Student: The target's only tryptophan lies in the site this nanobody faces. The target is phosphoribosyl-ATP pyrophosphohydrolase from Pasteurellaceae: MKQDTINQIEGWFRTAVPNPTVDNQRVQLGCHFEEVTEMLEALGLFEGLFCAGDKLFELAAHLREFDNNNKFIEHLSAKEKIELLDALCDQIVTAIGVAHMFGMDIQGALQEVANSNDSKFEDGKPVFNEHGKIAKGKNYFKPELAKFIKKDLGND

The starting nanobody is: QVQLVESGGGLVQAGGSLRLSCTASGYTIEDYNLAWYRQAPGKERELVAAILKRGPPFYADSVKGRFTISRDNTKNTVSLQMDSLKPEDTAVYYCNASERDDGGFWQYSFWGQGTQVTVSS

Structure prediction before any mutation:
Amino acid sequence: MKQDTINQIEGWFRTAVPNPTVDNQRVQLGCHFEEVTEMLEALGLFEGLFCAGDKLFELAAHLREFDNNNKFIEHLSAKEKIELLDALCDQIVTAIGVAHMFGMDIQGALQEVANSNDSKFEDGKPVFNEHGKIAKGKNYFKPELAKFIKKDLGND
Amino acid sequence: QVQLVESGGGLVQAGGSLRLSCTASGYTIEDYNLAWYRQAPGKERELVAAILKRGPPFYADSVKGRFTISRDNTKNTVSLQMDSLKPEDTAVYYCNASERDDGGFWQYSFWGQGTQVTVSS
């Protein structure tokens, strides 16, 4: 992955959440697990692998919605933070591996997603609704990912 | 502003049925993941059932086969049909609507005020 794309994504989060709280940490973990449920949905495996999709959705939902789960993460030791960082790196590596095995240009796709996230901002700043949610600014566009998929998968 | 209003709670005997309803105003539920949670006295709030924006509905193990979640986008409602009720189902039930951010960031959800369900022996 290009360094500029990673810097862009990190910059987005610094702009959107400049002073992360324990609530932000918990919610972001939940969002991360929800992306795994989205992957299972895309593969048609949500219900088929021991109902694993249900359990992942429950985990993601509990992390997103309940601040009583802050107690599990709010006092991580230095060792635990290192282990978390190592796990996150491995998750990025294996996600790139999945994309490669399916003939996908993950570098181009990730850049498209980063640009779409930036398009939520107006004048480089987040737009918030009355409930504090980042809204989609006037120039928002959805990521268009079809062009990053190789067509040699046998559909024609 | 978004408001979620639950209804349909009450007292029922074990083995009975109730239908909870949650109506949204100020927003269209079509773009949201919808869920029912419950909280029994002295317990943490737990997920009961969810229906995703684009995925199938799913349920906590303790209610599978007895509860059915559904959404009606034209009436802007989500419902929970609760059959074969047990005393263990006694709780305050809460409606939740949440929006998944396309870029993997998530900042907001909405909660109803809750409706009491009491299942007597």
């Amino acid at each position: 992955m290009k360094q500029d794309t990673i810097n862009q994504i990190e910059g987005w989060f610094r702009t959107a959440v400049p002073n992360p709280t324990v609530d932000n940490q918990r919610v972001q973990l939940g969002c991360h697990f929800e992306e795994v449920t989205e992957m299972l949905e895309a593969l048609g495996l949500f219900e088929g692998l021991f109902c694993a999709g249900d359990k992942l959705f429950e985990l993601a939902a509990h992390l997103r919605e309940f601040d009583n789960n802050n107690k599990f993460i709010e006092h991580l030791s230095a060792k635990e933070k290192i282990e978390l960082l190592d796990a996150l790196c491995d998750q990025i590596v294996t996600a790139i591996g999945v994309a490669h095995m399916f003939g996908m240009d993950i570098q181009g796709a990730l850049q498209e997603v980063a640009n779409s996230n930036d398009s939520k901002f107006e004048d480089g700043k987040p737009v918030f609704n009355e409930h504090g949610k980042i809204a989609k600014g006037k120039n928002y566009f959805k990521p268009e990912l079809a062009k990053f998929i190789k067509k040699d998968l046998g559909n024609d | 502003q978004v408001q979620l209003v639950e209804s349909g709670g009450g007292l029922v005997q074990a083995g009975g049925s109730l239908r909870l309803s949650c109506t949204a105003s100020g927003y269209t539920i079509e773009d949201y993941n919808l869920a029912w949670y419950r909280q029994a006295p002295g317990k943490e709030r737990e997920l009961v059932a969810a229906i995703l924006k684009r995925g199938p509905p799913f349920y906590a193990d303790s209610v599978k086969g007895r509860f059915t979640i559904s959404r009606d986008n034209t009436k802007n409602t989500v419902s929970l049909q609760m059959d074969s009720l047990k005393p263990e189902d006694t709780a305050v039930y809460y409606c939740n609507a949440s929006e998944r951010d396309d870029g993997g960031f998530w900042q907001y959800s909405f909660w109803g005020q809750g409706t009491q369900v009491t299942v007597s022996s």

Tutor: All structures and binding outcomes here are computed, not measured. Numbering runs sequentially along each chain. Each variant is compared with the parent sequence, meaning the best design so far.

Student: What is expected of L52I/F58V, in CDR2?

Tutor: Binding is likely comparable, so the parent sequence stays. Ile52 keeps leucine's contact with target Phe57 and adds Phe46. Val58 meets the same target residues as phenylalanine did, Phe46, Asp54 and Phe57, suggesting that a ring is optional here.

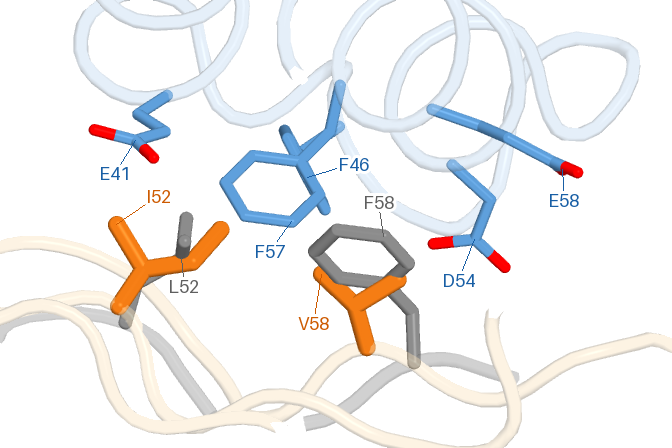
L52I/F58V near target Phe46, Asp54 and Phe57, with old side chains gray, new ones orange and target residues blue. These views use one predicted model apiece and draw its polar contacts as dashes; only those that persist from model to model count as bonds in the text.

Student: Does F105Y/W106L, in CDR3, qualify as an improvement?

Tutor: It does: predicted binding rises, and both replacements carry forward. The pose shifts. Tyr105 keeps target Trp12 and Phe13, trades Val17 and Ile134 for Ile9 and Asn117, and hydrogen-bonds through its backbone to Gln28 and Asn117. Position 106 leaves target Cys31 and Arg64 for Trp12. Neither replacement can be credited alone.

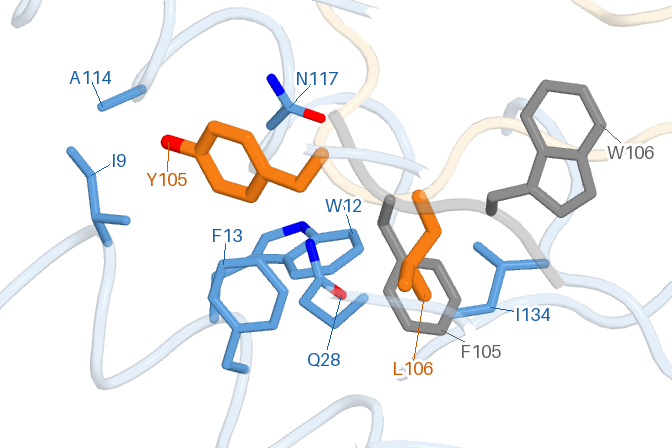
F105Y/W106L with target Ile9, Trp12, Phe13 and Asn117.

Student: Does P56N/F58R, in CDR2, enhance affinity?

Tutor: No, predicted affinity is diminished, and the variant is dropped. Asn56 loses proline's contact with target Glu47. Arg58 forms a salt bridge with target Glu41 and keeps Phe46, but leaves Asp54 and Phe57. The new charge pair apparently cannot repay the lost packing.

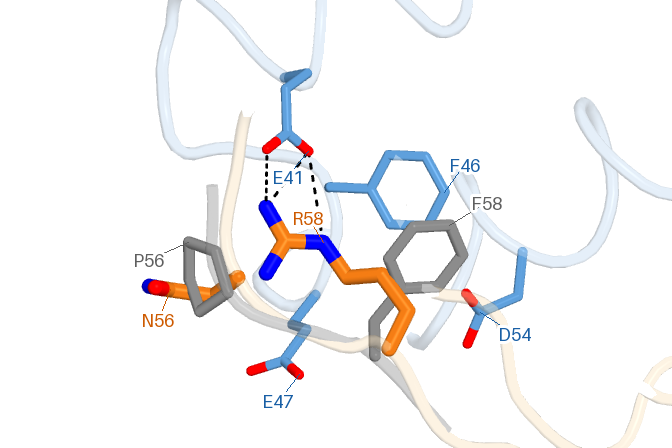
P56N/F58R near target Glu41, Phe46 and Glu47, with the old binder overlaid on the new pose.

Student: Does Y105D/S109T, in CDR3, bind more tightly?

Tutor: No, less tightly by prediction, so we discard it. The pose is too uncertain to describe new contacts. Tyr105 lies against target Trp12 and Phe13, where burying a carboxylate would probably be costly, but the replacement of Ser109, which hydrogen-bonds to target Glu65, may also matter.

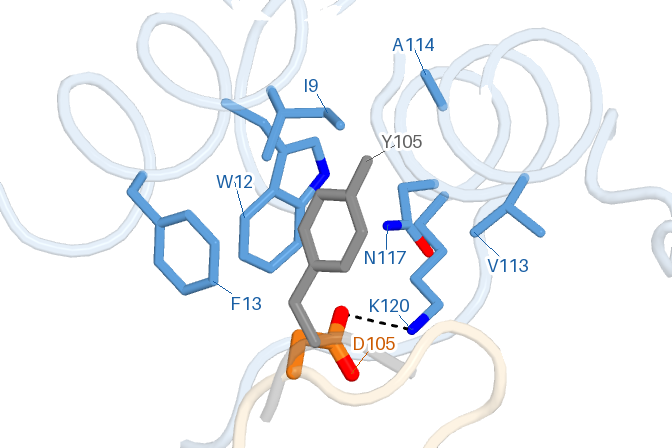
Y105D with target Ile9, Trp12, Phe13 and Asn117.

Student: Would G103R/Y108D, also in CDR3, be a step backward?

Tutor: Yes, modelled binding worsens, and the parent sequence stands. Glycine offers a backbone hydrogen bond to target Asn117; Arg103 bonds to Ser116, Asn117 and Tyr140, but brings positive charge near Lys120. Asp108 gains a bond to target Asn129 while losing tyrosine's packing and hydrogen bond with Ile134. Repulsion or lost packing may outweigh the additions.

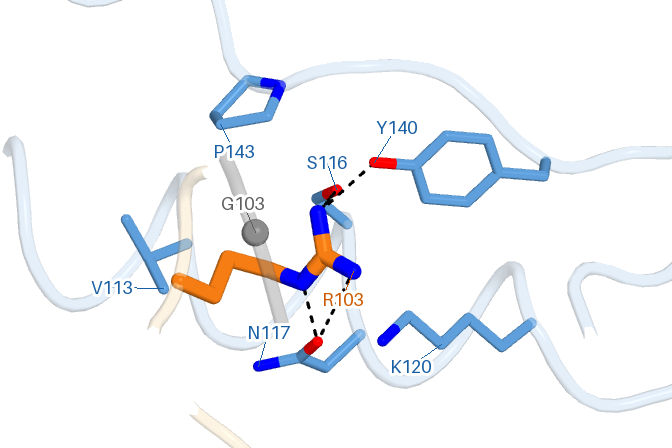
G103R with target Ser116, Asn117, Lys120 and Tyr140.

Student: How should P57K/Y105V fare?

Tutor: Binding likely improves, making this the parent sequence. In CDR2, Lys57 grazes target Phe46, Glu47 and Asp54, where proline has no stable contact. Val105 retains target Trp12, Phe13 and Asn117 and adds Lys120, though Ile9 and the backbone bonds go. A small hydrophobic side chain seems sufficient there.

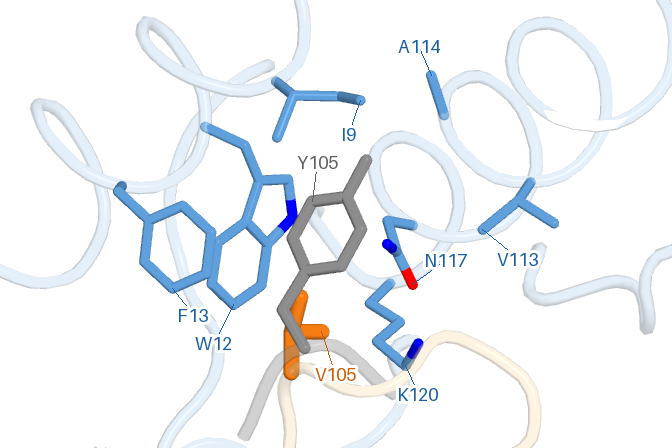
Y105V with target Trp12, Phe13, Asn117 and Lys120.

Student: Does D31G/E99D earn a place?

Tutor: It doesn't; predicted binding falls. Position 31, in CDR1, has no lasting target contact either way. Shortening Glu99 in CDR3 removes only glancing contacts with target Arg64 and Lys136. The contacts hardly explain this result.

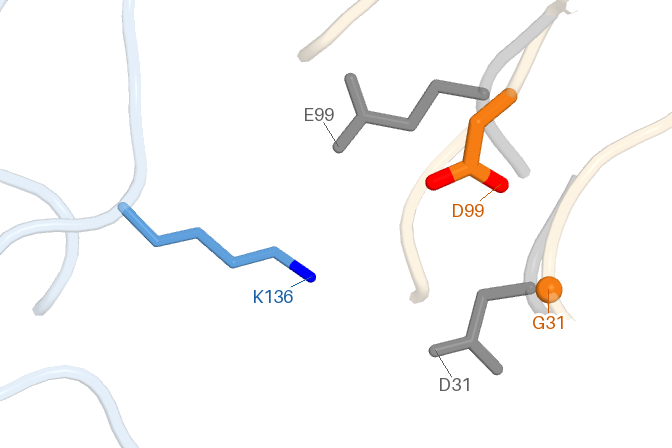
D31G/E99D with target Lys136.

Student: Is affinity enhanced by D102M/Q107Y, in CDR3?

Tutor: Yes, in the prediction, and both replacements are kept. The pose shifts. Position 102 leaves target Pro143 for Trp12, Asn117 and Phe121, whose aromatic rings plausibly suit methionine's flexible, nonpolar chain. Tyr107 keeps glutamine's contacts with target Val27 and Cys31, and both packs against and hydrogen-bonds to Arg64 and Glu65.

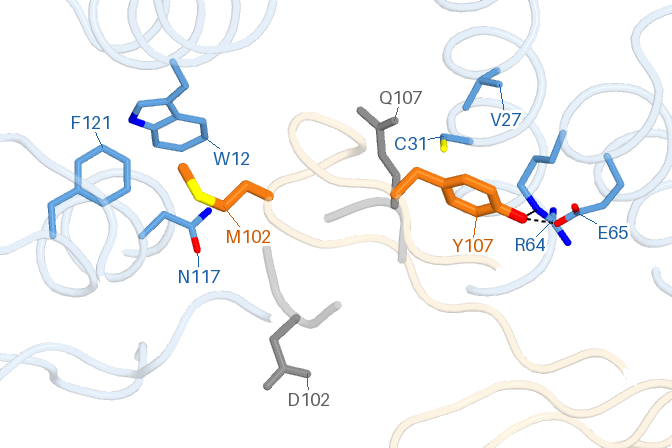
D102M/Q107Y with target Trp12, Cys31, Arg64, Glu65 and Phe121.

Student: Does G26D/G104L give a tighter complex?

Tutor: No, a much weaker one is predicted, so both glycines stay. In CDR1, Asp26 loses glycine's backbone bond to target His131. In CDR3, Gly104 brushes target Phe13, Gln28 and Cys31, while Leu104 finds no steady partner. Binder Met102 also loses target Trp12 and Asn117. Perhaps a loop needs glycine's flexibility.

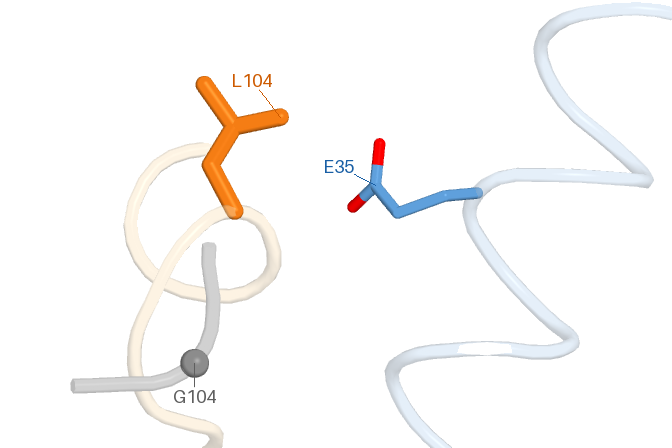
G104L near target Glu35, with the old binder overlaid on the new pose.

Student: Would K57N/Y107Q set the binder back?

Tutor: Yes, predicted binding worsens sharply, and we keep the parent sequence. The pose shifts, and Asn57 loses the backbone bond that Lys57 now makes with target Glu47. Gln107 retains only target Cys31, giving up Val27, Arg64 and Glu65. That suggests tyrosine matters, although position 57 changes too.

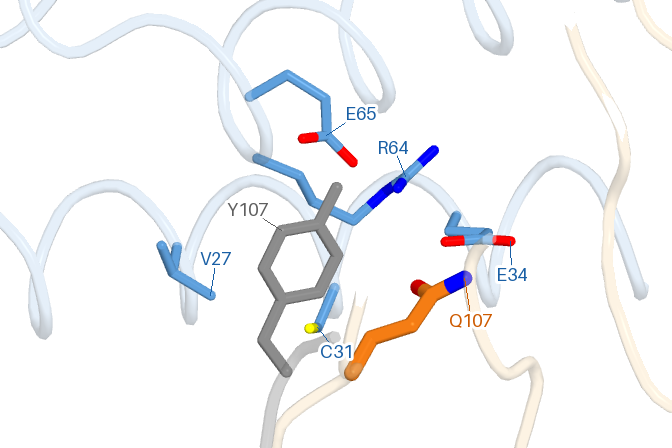
Y107Q with target Val27, Cys31, Arg64 and Glu65.

Student: What is the forecast for Y32V/N33I, in CDR1?

Tutor: Binding is likely improved, and this becomes the parent sequence. Position 32 only skims target Lys133, before and after. Ile33 exchanges asparagine's hydrogen bond to target Glu34 for packing against Glu34 and Phe57. Binder Thr28 and Glu30 also gain backbone bonds to target Lys133, so better loop placement may contribute.

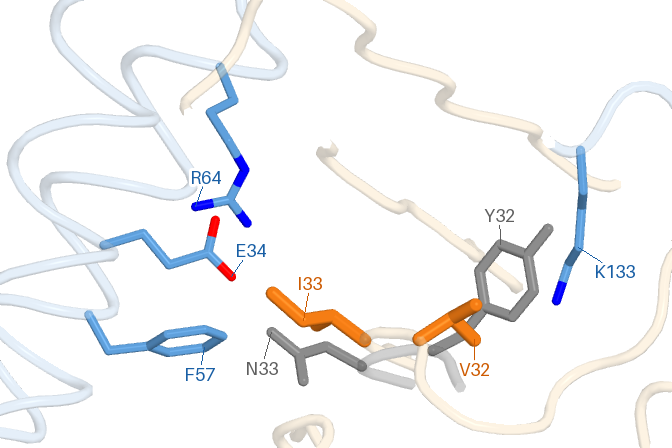
Y32V/N33I with target Glu34, Phe57 and Lys133.

Student: Does G103K/Y107V make the cut?

Tutor: No, computed binding drops steeply. Lys103 keeps glycine's backbone bond, now to target Gln28, and adds a salt bridge with Glu35. Val107 holds only target Val27, losing Cys31, Arg64 and Glu65. Valine probably lacks the reach, and it cannot hydrogen-bond through its side chain.

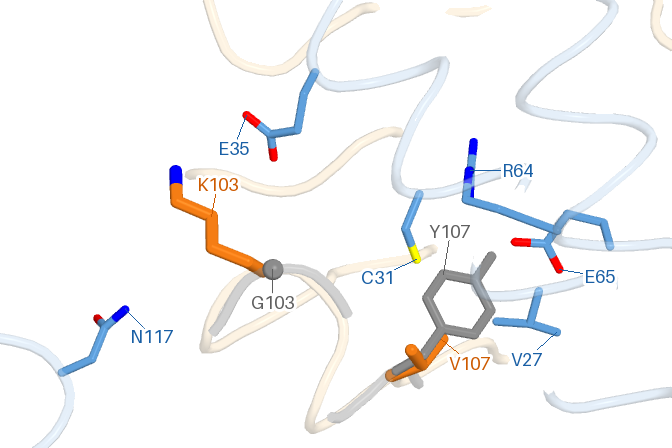
G103K/Y107V with target Val27, Glu35, Arg64 and Glu65.

Student: Does P56A/F58S raise affinity?

Tutor: No, predicted affinity is comparable, so the parent sequence remains. Ala56 keeps proline's contacts with target Glu41 and Phe46, adding Glu47 and a backbone bond to Glu41. Ser58 gives up target Phe57 and Glu58, but meets Phe46 and hydrogen-bonds to Asp54. New polar contacts may offset the missing ring.

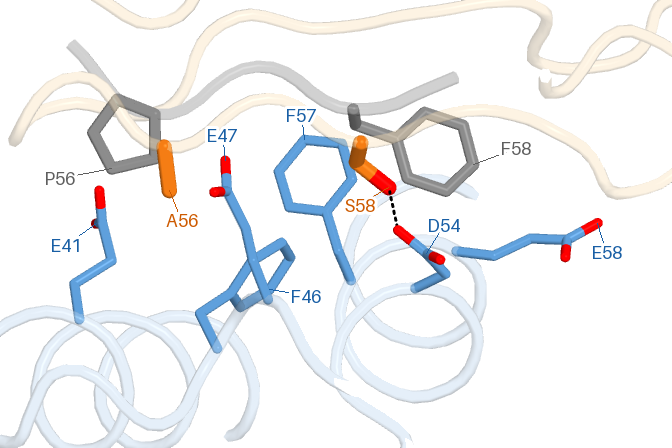
P56A/F58S with target Glu41, Phe46, Asp54 and Phe57.

Student: Is M102S/Y107H a tighter binder?

Tutor: No, it is expected to bind far less tightly and is set aside. Ser102 abandons target Trp12, Asn117 and Phe121 for Tyr140 and Pro143. His107 keeps target Cys31 and Arg64 but misses Val27 and Glu65. Both smaller, more polar side chains seem to cover the site less well.

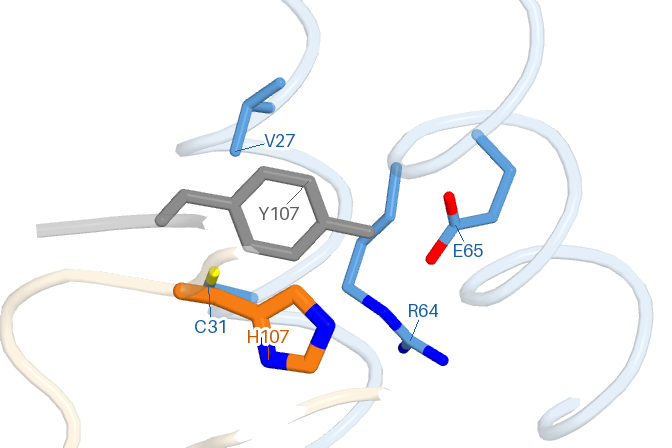
Y107H with target Val27, Cys31, Arg64 and Glu65.

Student: Would T28V/S98D lose ground?

Tutor: Yes, a great deal in predicted binding, so it is not kept. In CDR1, Val28 loses threonine's backbone bond to target Lys133. In CDR3, Ser98 lightly touches target Arg64 and Glu65; Asp98 pairs with the arginine but sits near the glutamate, which may repel it. Binder framework residues Tyr37 and Arg45 also lose target Phe66.

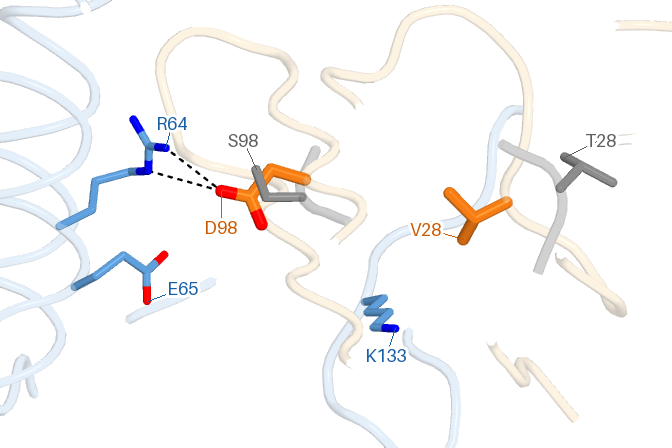
T28V/S98D with target Arg64, Glu65 and Lys133.

Student: Which design is best overall?

Tutor: The one carrying Y32V/N33I/P57K/D102M/F105V/W106L/Q107Y, predicted to bind far better than the start, with a confidently modelled interface: QVQLVESGGGLVQAGGSLRLSCTASGYTIEDVILAWYRQAPGKERELVAAILKRGPKFYADSVKGRFTISRDNTKNTVSLQMDSLKPEDTAVYYCNASERDMGGVLYYSFWGQGTQVTVSS

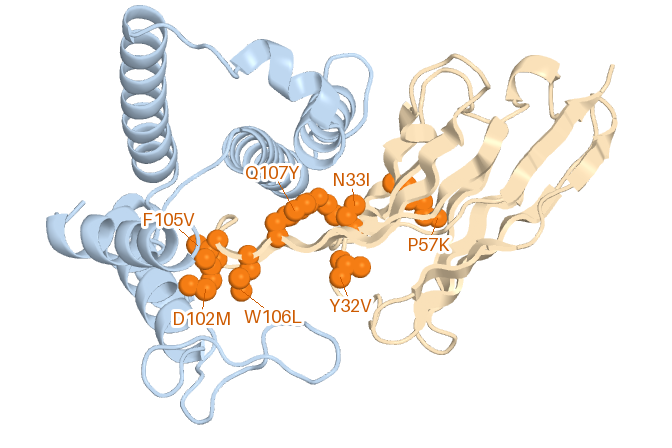
The final complex, with the target pale blue, the binder pale orange and changed side chains as orange spheres.

Student: What does this target want from a binder?

Tutor: Paired replacements blur individual credit, but the predictions favor nonpolar side chains against its aromatic residues: Met102 on target Trp12 and Phe121, Val105 on Trp12 and Phe13, and Ile33 beside Leu47 and Leu52 on Phe57. They favor tyrosine at 107, spanning target Val27 and Cys31 while hydrogen-bonding to Arg64 and Glu65. The best design also pairs binder Arg100 with target Glu34, Glu35 and Glu38, and holds target Lys133 through Glu99 and the CDR1 backbone. Binder position 58 appears to tolerate smaller side chains.

The predictions disfavor variants that shrink Tyr107, put small polar residues at 102 or 105, or replace Gly103 or Gly104 with something bulky. Avoid trading established packing for a salt bridge, or placing a charge beside a like charge such as target Lys120 or Glu65.